A binder for this site had to cover a greasy patch while accommodating the charges around it: exposed leucines on a helix lay among acidic and basic side chains, with loops offering backbone groups for hydrogen bonding. The target was the RNA polymerase III subunit RPC82-related helix-turn-helix domain-containing protein from Candidatus Bathyarchaeota archaeon.

Target sequence: MEQLKKITNMDKVTLALLLEEGKARISDIQFHVTLSRRQIRSALTTLVHQEMVIYETSTANYMLI

Starting minibinder, 91 residues: SSDPMVERLADVLARVERRGRVLGEDVREAESLLRKIRILEYQVAIAKSYPDDPELREMVKVAEEKLEKMKEEFERILRELERYVERSERQ

Backbone model:
């Protein structure tokens, strides 16, 4: 655990989603953060389980509820 | 809530509910936008607590610009809803 980083990946991904007006693909989120695709997917999966985000299979978009 | 945006929207919703009117698409749009504004404000506050992170500084800069535009749009929608309700109450 890196002690200099206190903000969570979920916080960064949520912020990036909001910068994309609440709807984005993983590739869009990658423009905003220096997280790997796997880290972004993990954060988004958690957000979906928490019912904060919905995944749309046809477009691969994650959408903030 | 002491947030004027929240209070104004809640007032409009209560007045619509008392008259038995169906909530319109503009009300749903205003509610969604307000939720996004509040989440963005929260995330910006967290990001600002790390002033030495250049990635977060850049994200905050963009986020504050978008937040200003979102609040302008919310105000526009809310004013339209308030005018509609006021006219309906005079009838």

Nothing was measured experimentally; all structures and binding effects were computational predictions.

From the binder's second helix, Lys36, Ile39 and Leu40 gathered around target Leu18. From its third, Met59, Val62 and Lys66 covered target Leu19, while Tyr50, in the connecting loop, lay against target Lys6 and Ile7. Each mutant was made from the best design so far, called the parent, and compared with it.

## Mutant 1: R35V

The predicted affinity conferred by R35V about equalled that of the parent. Arg35, in the binder's second helix, had hydrogen-bonded to the backbone of target Ile65, whereas valine made no lasting contact. Binder Gln43 also lost its hydrogen bond to target Asp11, and binder Tyr50 gained one. The arginine's bond seemed dispensable or easily offset. The parent was kept.

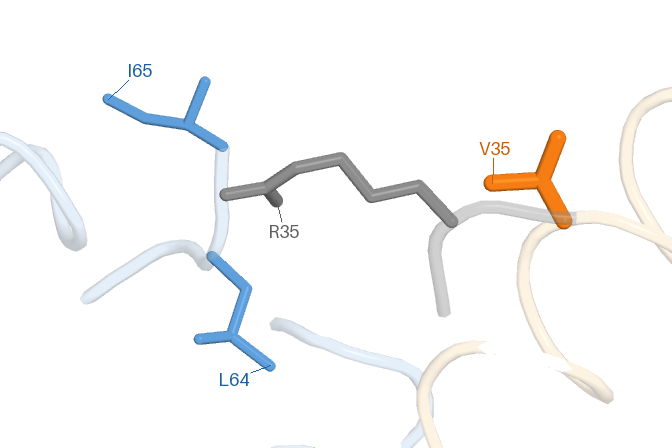
R35V beside target Leu64 and Ile65, with the old side chain gray, the new one orange and target residues blue. Only one of the repeated predictions is pictured each time, with dashes for its possible hydrogen bonds; a bond that most other predictions lack is treated as absent in the text.

## Mutant 2: Y50W/M59Q

For Y50W/M59Q, the computed consequence for complex formation was a large loss. Binder Tyr50 had hydrogen-bonded to the backbone of target Lys6 and Ile7, and Met59 had nestled among target Leu15, Ala16, Leu19 and Val33. The mutant could not be placed reliably and was dropped. A polar amide probably suited that nonpolar hollow poorly, although the tryptophan could also have been responsible.

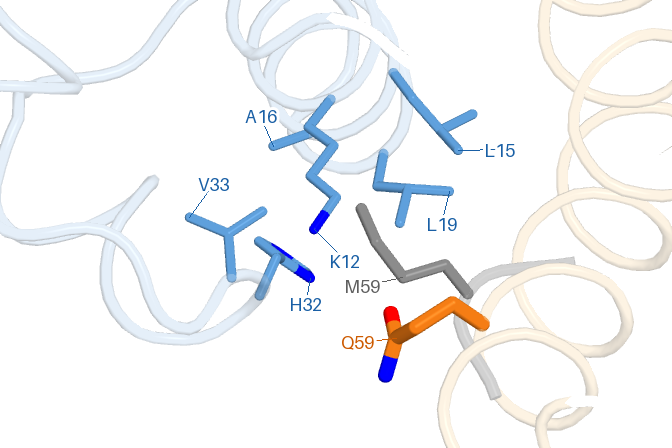
M59Q, laid onto the parent's pose, among target Leu15, Ala16, Leu19 and Val33.

## Mutant 3: M59I

M59I rendered the binder far less potent at binding in the prediction, and was discarded. No dependable arrangement of the complex emerged. Isoleucine is hydrophobic too, but shorter than methionine and branched near the backbone, so the hollow between target Leu15 and Val33 apparently required reach and shape as well as greasiness.

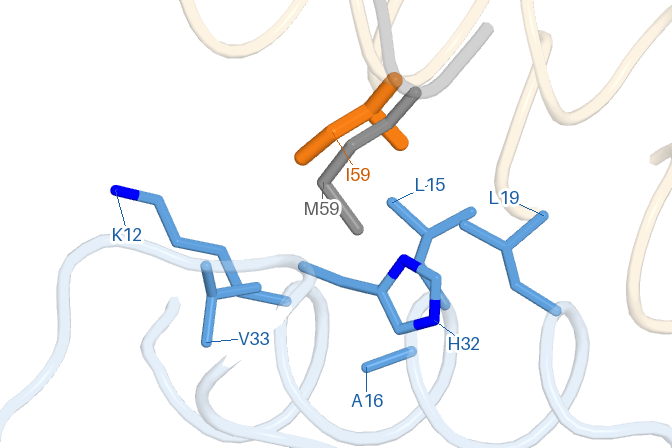
M59I with target Leu15, Ala16, Leu19, His32 and Val33.

## Mutant 4: K66Y

Set against K66Y, the parent remained by far the better predicted binder. Lys66, in the binder's third helix, had rested on target Leu19, a reminder that lysine has a hydrocarbon stem beneath its charge. The mutant's position on the target was uncertain; a broad, rigid ring may not have fitted where the slender chain had lain.

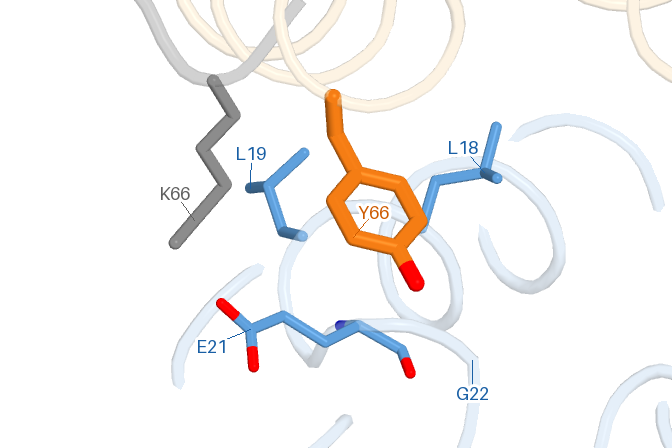
K66Y near target Leu18, Leu19, Glu21 and Gly22.

## Mutant 5: D53A/E55D

What D53A/E55D did to modelled binding was weaken it greatly, so the parent stayed. Asp53, in the binder's loop, had only grazed target Lys12. Glu55, in the third helix, had formed a salt bridge with that lysine and hydrogen bonds to the side chain and backbone of target Thr34. No trustworthy complex was obtained. Aspartate, a carbon shorter, may have fallen short of these partners, but its effect was not separated from the alanine's.

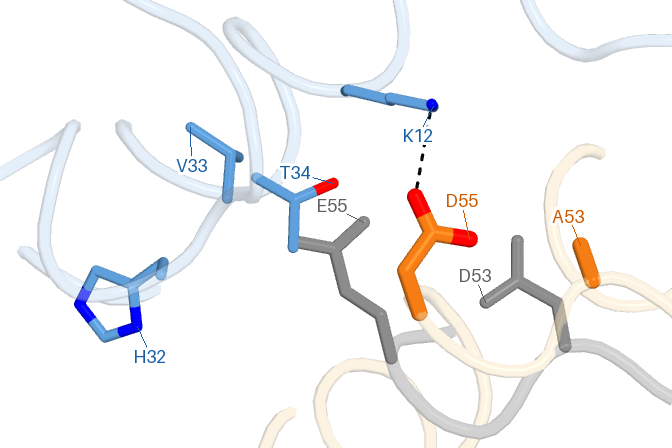
D53A/E55D with target Lys12, His32, Val33 and Thr34.

## Mutant 6: M59Y/K66I

The M59Y/K66I mutant was predicted to engage the target far less strongly than the parent did, and was set aside. Both original side chains had lain on target Leu19, and without them the binder found no convincing placement. Each position had already proved sensitive alone, so either the bulky ring or the branched isoleucine could have spoiled the fit.

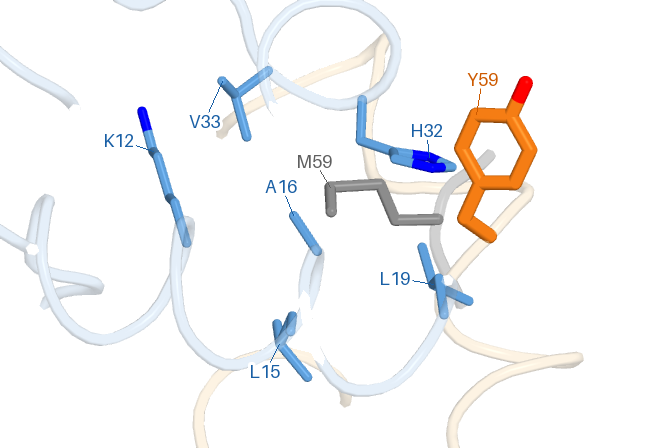
M59Y among target Leu15, Ala16, Leu19 and Val33.

## Mutant 7: A63G/K66Q

The computed affinity conferred by A63G/K66Q trailed far behind that of the parent, which was retained. In the binder's third helix, Gly63 lost alanine's faint contact with target Leu15, and Gln66 left target Leu19 to merely brush Leu18 and Glu21. Binder Leu56 lost target Lys12, although Tyr42 and Ile46 picked up target Lys5. Thinner cover over the leucines, or a helix loosened by glycine, might have explained the decline.

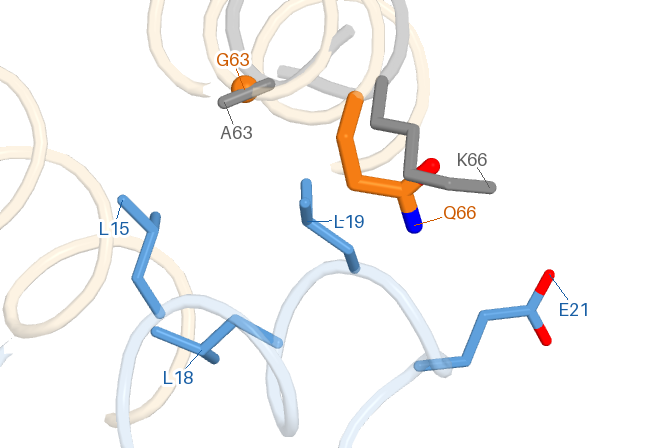
A63G/K66Q facing target Leu15, Leu18, Leu19 and Glu21.

## Mutant 8: L56F

L56F brought a large predicted loss in complex formation and was not kept. Leu56, early in the binder's third helix, had fitted against target Ile7 and Lys12. With phenylalanine there, the binding geometry was unresolved. The likeliest reading was that this corner had little room for a larger, flat side chain.

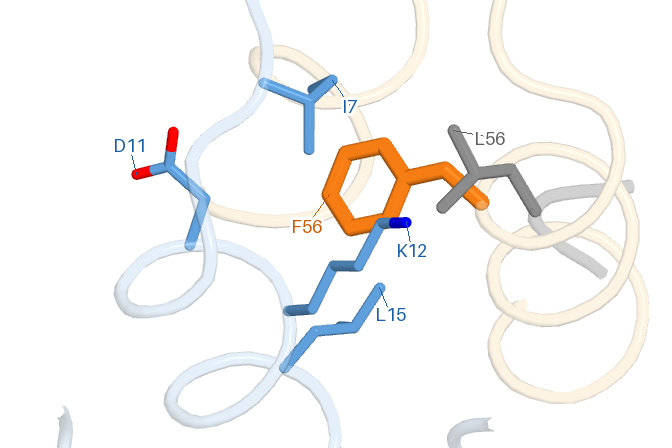
L56F beside target Ile7, Asp11, Lys12 and Leu15.

## Mutant 9: R35T

R35T made the binder neither appreciably more nor less potent in predicted binding, and the parent stood. Like valine, threonine gave up the hydrogen bond to the backbone of target Ile65, and binder Gln43 again traded target Leu15 for Leu18. Similar results from a polar and a nonpolar replacement suggested that position 35 contributed little.

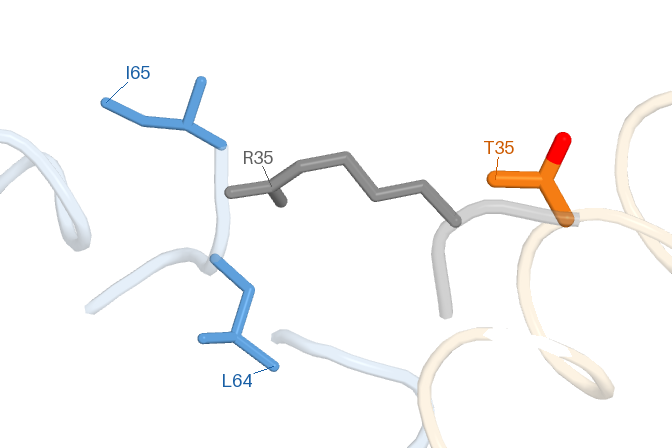
R35T near target Leu64 and Ile65.

## Mutant 10: I46K/M70F

With I46K/M70F, the parent was outperformed as a predicted binder, and the mutant took its place. Ile46, in the binder's second helix, had simply leaned on target Ile7. Lysine formed a salt bridge with target Asp11, hydrogen-bonded to the backbone of Lys6 and lay along Lys5, plausibly because its long stem could deliver a positive charge to these acceptors.

In the third helix, Phe70 met target Glu21, where methionine had made no stable contact. Binder Tyr50 gained a bond to the backbone of target Lys5, while Gln43 and Leu56 lost some packing. Neither replacement was tested alone, so the credit belonged to the pair.

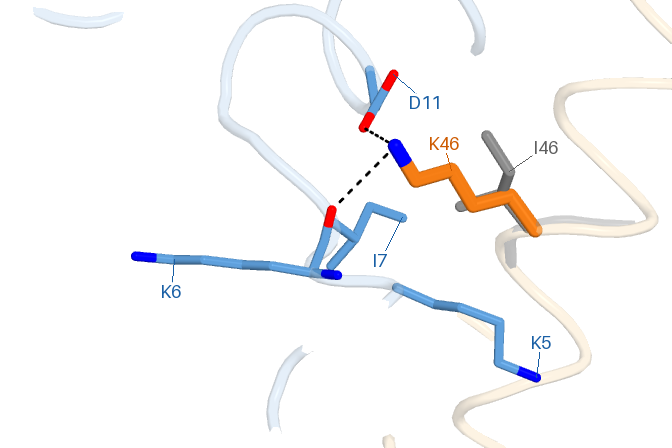
I46K with target Lys5, Lys6, Ile7 and Asp11.

## Mutant 11: M59L/A63W

The effect of M59L/A63W on computed binding was to weaken it severely, and the parent was kept. Binder Met59 had filled the nonpolar hollow, with Ala63 a helical turn away just skimming target Leu15 and Leu19. The mutant yielded no credible docking. Leucine may have lacked methionine's reach, tryptophan may have crowded the helices apart, or both.

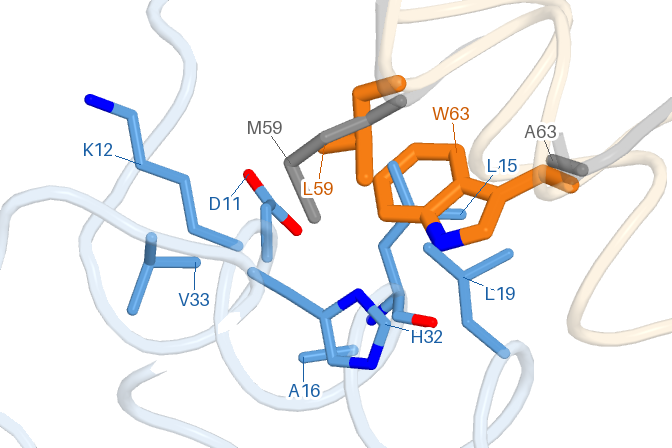
M59L/A63W, laid onto the parent's pose, with target Leu15, Ala16, Leu19 and Val33.

## Mutant 12: K36R

In the prediction, the K36R mutant engaged the target much less strongly than the parent did, and it went no further. Lys36, in the binder's second helix, had lain on target Leu18 and hydrogen-bonded to the backbone of Glu21. Arginine kept the packing but lost the bond, while binder Lys46 gained contact with target Leu4. Since the charge was unchanged, the geometry of the side chain's tip probably mattered.

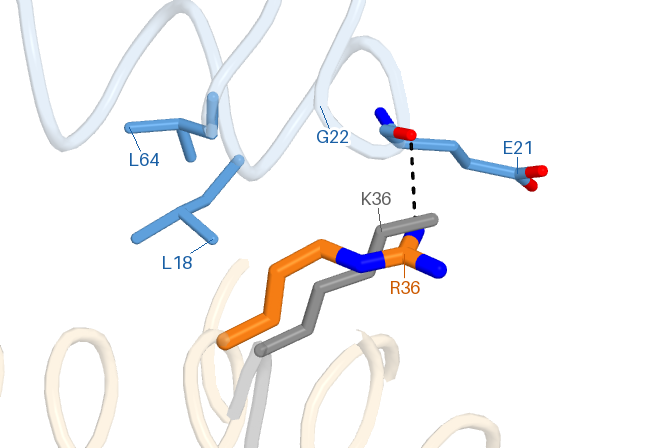
K36R beside target Leu18, Glu21, Gly22 and Leu64.

## Mutant 13: Q43L

The predicted affinity conferred by Q43L exceeded that of the parent, making this mutant the new parent. Gln43, in the binder's second helix, had touched target Asp11 and Thr14 and hydrogen-bonded to the aspartate. Leucine gave up that bond, kept the packing and added target Leu15. With binder Lys46 already pairing with the aspartate, nonpolar cover was plausibly worth more here.

Elsewhere, binder Lys66 and Lys69 settled against target Glu21, while Tyr50 lost its bonds to the backbone of target Lys6 and Ile7.

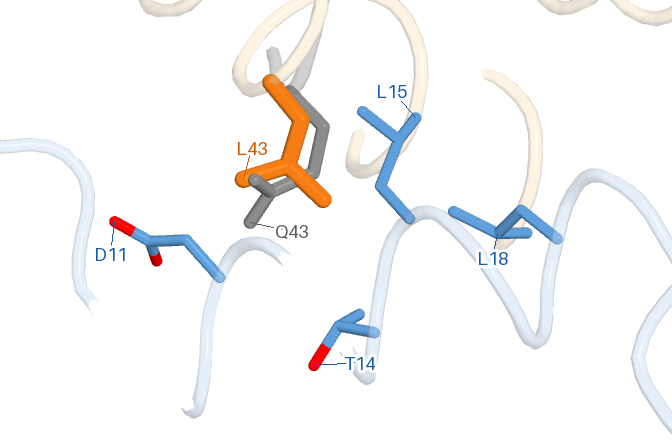
Q43L among target Asp11, Thr14, Leu15 and Leu18.

## Mutant 14: R35V/A47W

Compared with R35V/A47W, the parent was much the better modelled binder and was retained. Val35 again lost the bond to target Ile65. In the second helix, Ala47 had scarcely reached target Ile7, whereas tryptophan pressed on Ile7, Asp11 and Leu15 and hydrogen-bonded to the aspartate. However, binder Leu43 lost target Leu15, and Lys46 lost its hold on target Lys5 and Lys6. As R35V had been neutral in an earlier parent, suspicion fell on the tryptophan, which seemed to displace contacts more useful than its own.

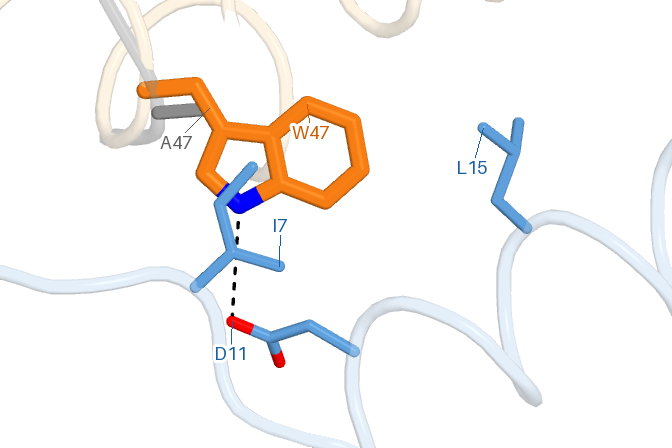
A47W, with the parent laid onto the mutant's pose, near target Ile7, Asp11 and Leu15.

## Mutant 15: A63G/K66Q

Applied to the current parent, A63G/K66Q left predicted binding about as it was, and was not adopted. Binder Gln66 stayed on target Leu19 this time, although Met59 slipped off it and the salt bridges from positions 66 and 69 to target Glu21 disappeared. The same pair had been very costly in mutant 7. The contacts did not fully explain the difference, but the improved interface may have had more tolerance.

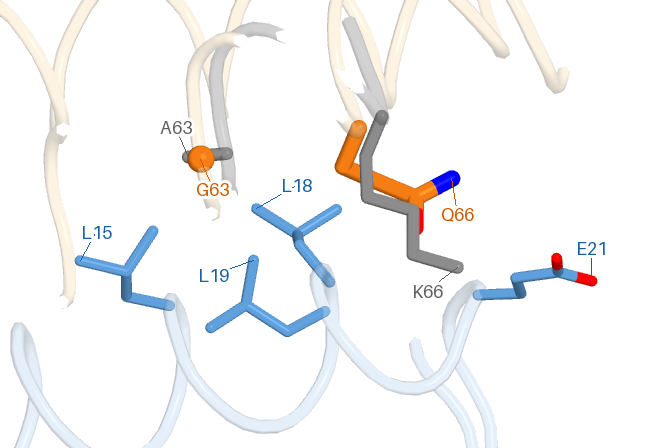
A63G/K66Q with target Leu15, Leu18, Leu19 and Glu21.

## Mutant 16: E58K

The E58K mutant was computed to engage the target about as strongly as the parent, which stayed. Neither glutamate nor lysine at this third-helix position made persistent contact with the target, which presumably explained why even a charge reversal mattered so little.

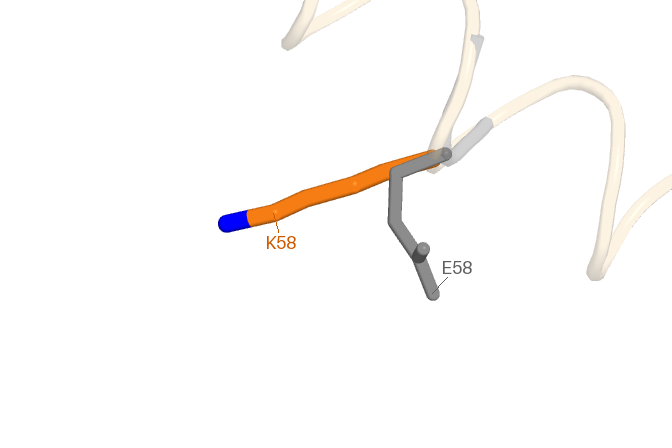
E58K, with no target residue close enough to be drawn.

## Mutant 17: V62K/E73Q

The expected affinity conferred by V62K/E73Q roughly matched that of the parent, and the pair was not carried forward. In the binder's third helix, Lys62 rested on target Leu19 as valine had, probably through its hydrocarbon stem. Position 73 had no steady partner before or after. Binder Met59 and Lys69 lost packing against target Leu19 and Glu21, respectively, at no evident net cost.

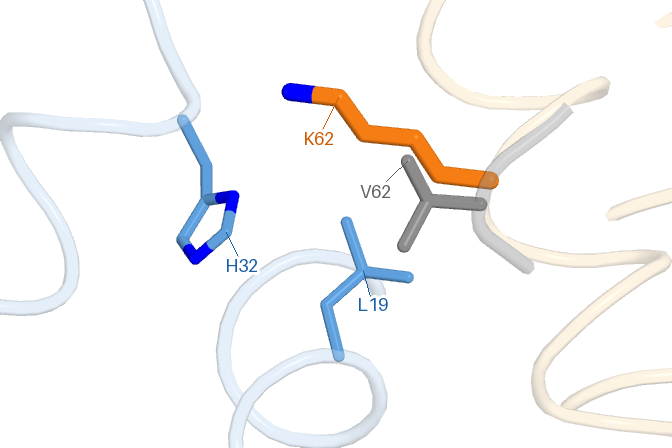
V62K beside target Leu19 and His32.

## What the predictions favored

The best design overall was mutant 13, carrying Q43L/I46K/M70F. Its complex was modelled with confidence, and its predicted binding was far better than that of the starting design.

Final sequence: SSDPMVERLADVLARVERRGRVLGEDVREAESLLRKIRILEYLVAKAKSYPDDPELREMVKVAEEKLEKFKEEFERILRELERYVERSERQ

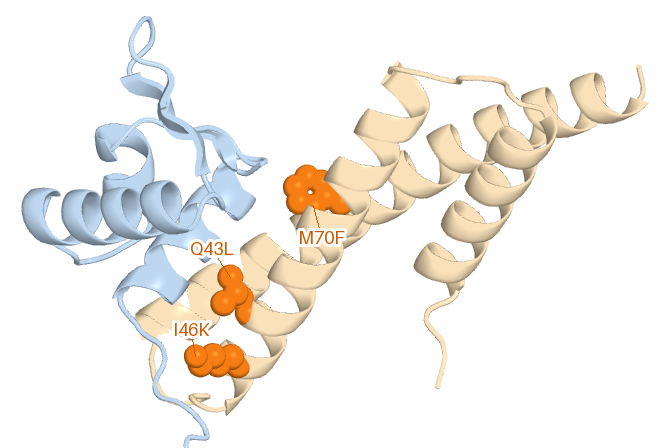
The final complex, with the target pale blue, the binder pale orange and the Q43L/I46K/M70F side chains as orange spheres.

At the centre, the predictions favored closely fitted aliphatic cover: binder Leu43 on target Leu15, Ile39 and Leu40 on target Leu18, and the flexible Met59 in the hollow beside target Leu19 and Val33. Every mutant that replaced Met59 fared much worse, though only M59I tested it alone.

At the rim, they favored long charged side chains that reached specific partners: binder Lys36 to the backbone of target Glu21, Glu55 to target Lys12 and Thr34, and Lys46 to target Asp11, the last introduced together with Phe70 against target Glu21. Binder positions 35, 58, 62 and 73 tolerated the replacements tried, and the salt bridges to target Glu21 appeared dispensable in the final parent.

The predictions disfavored mutants that put aromatic bulk at binder positions 47, 56, 59, 63 or 66, though several carried a second replacement. They also argued against assuming that like could replace like, since keeping the charge at position 36 or the hydrophobicity at position 59 did not preserve predicted binding.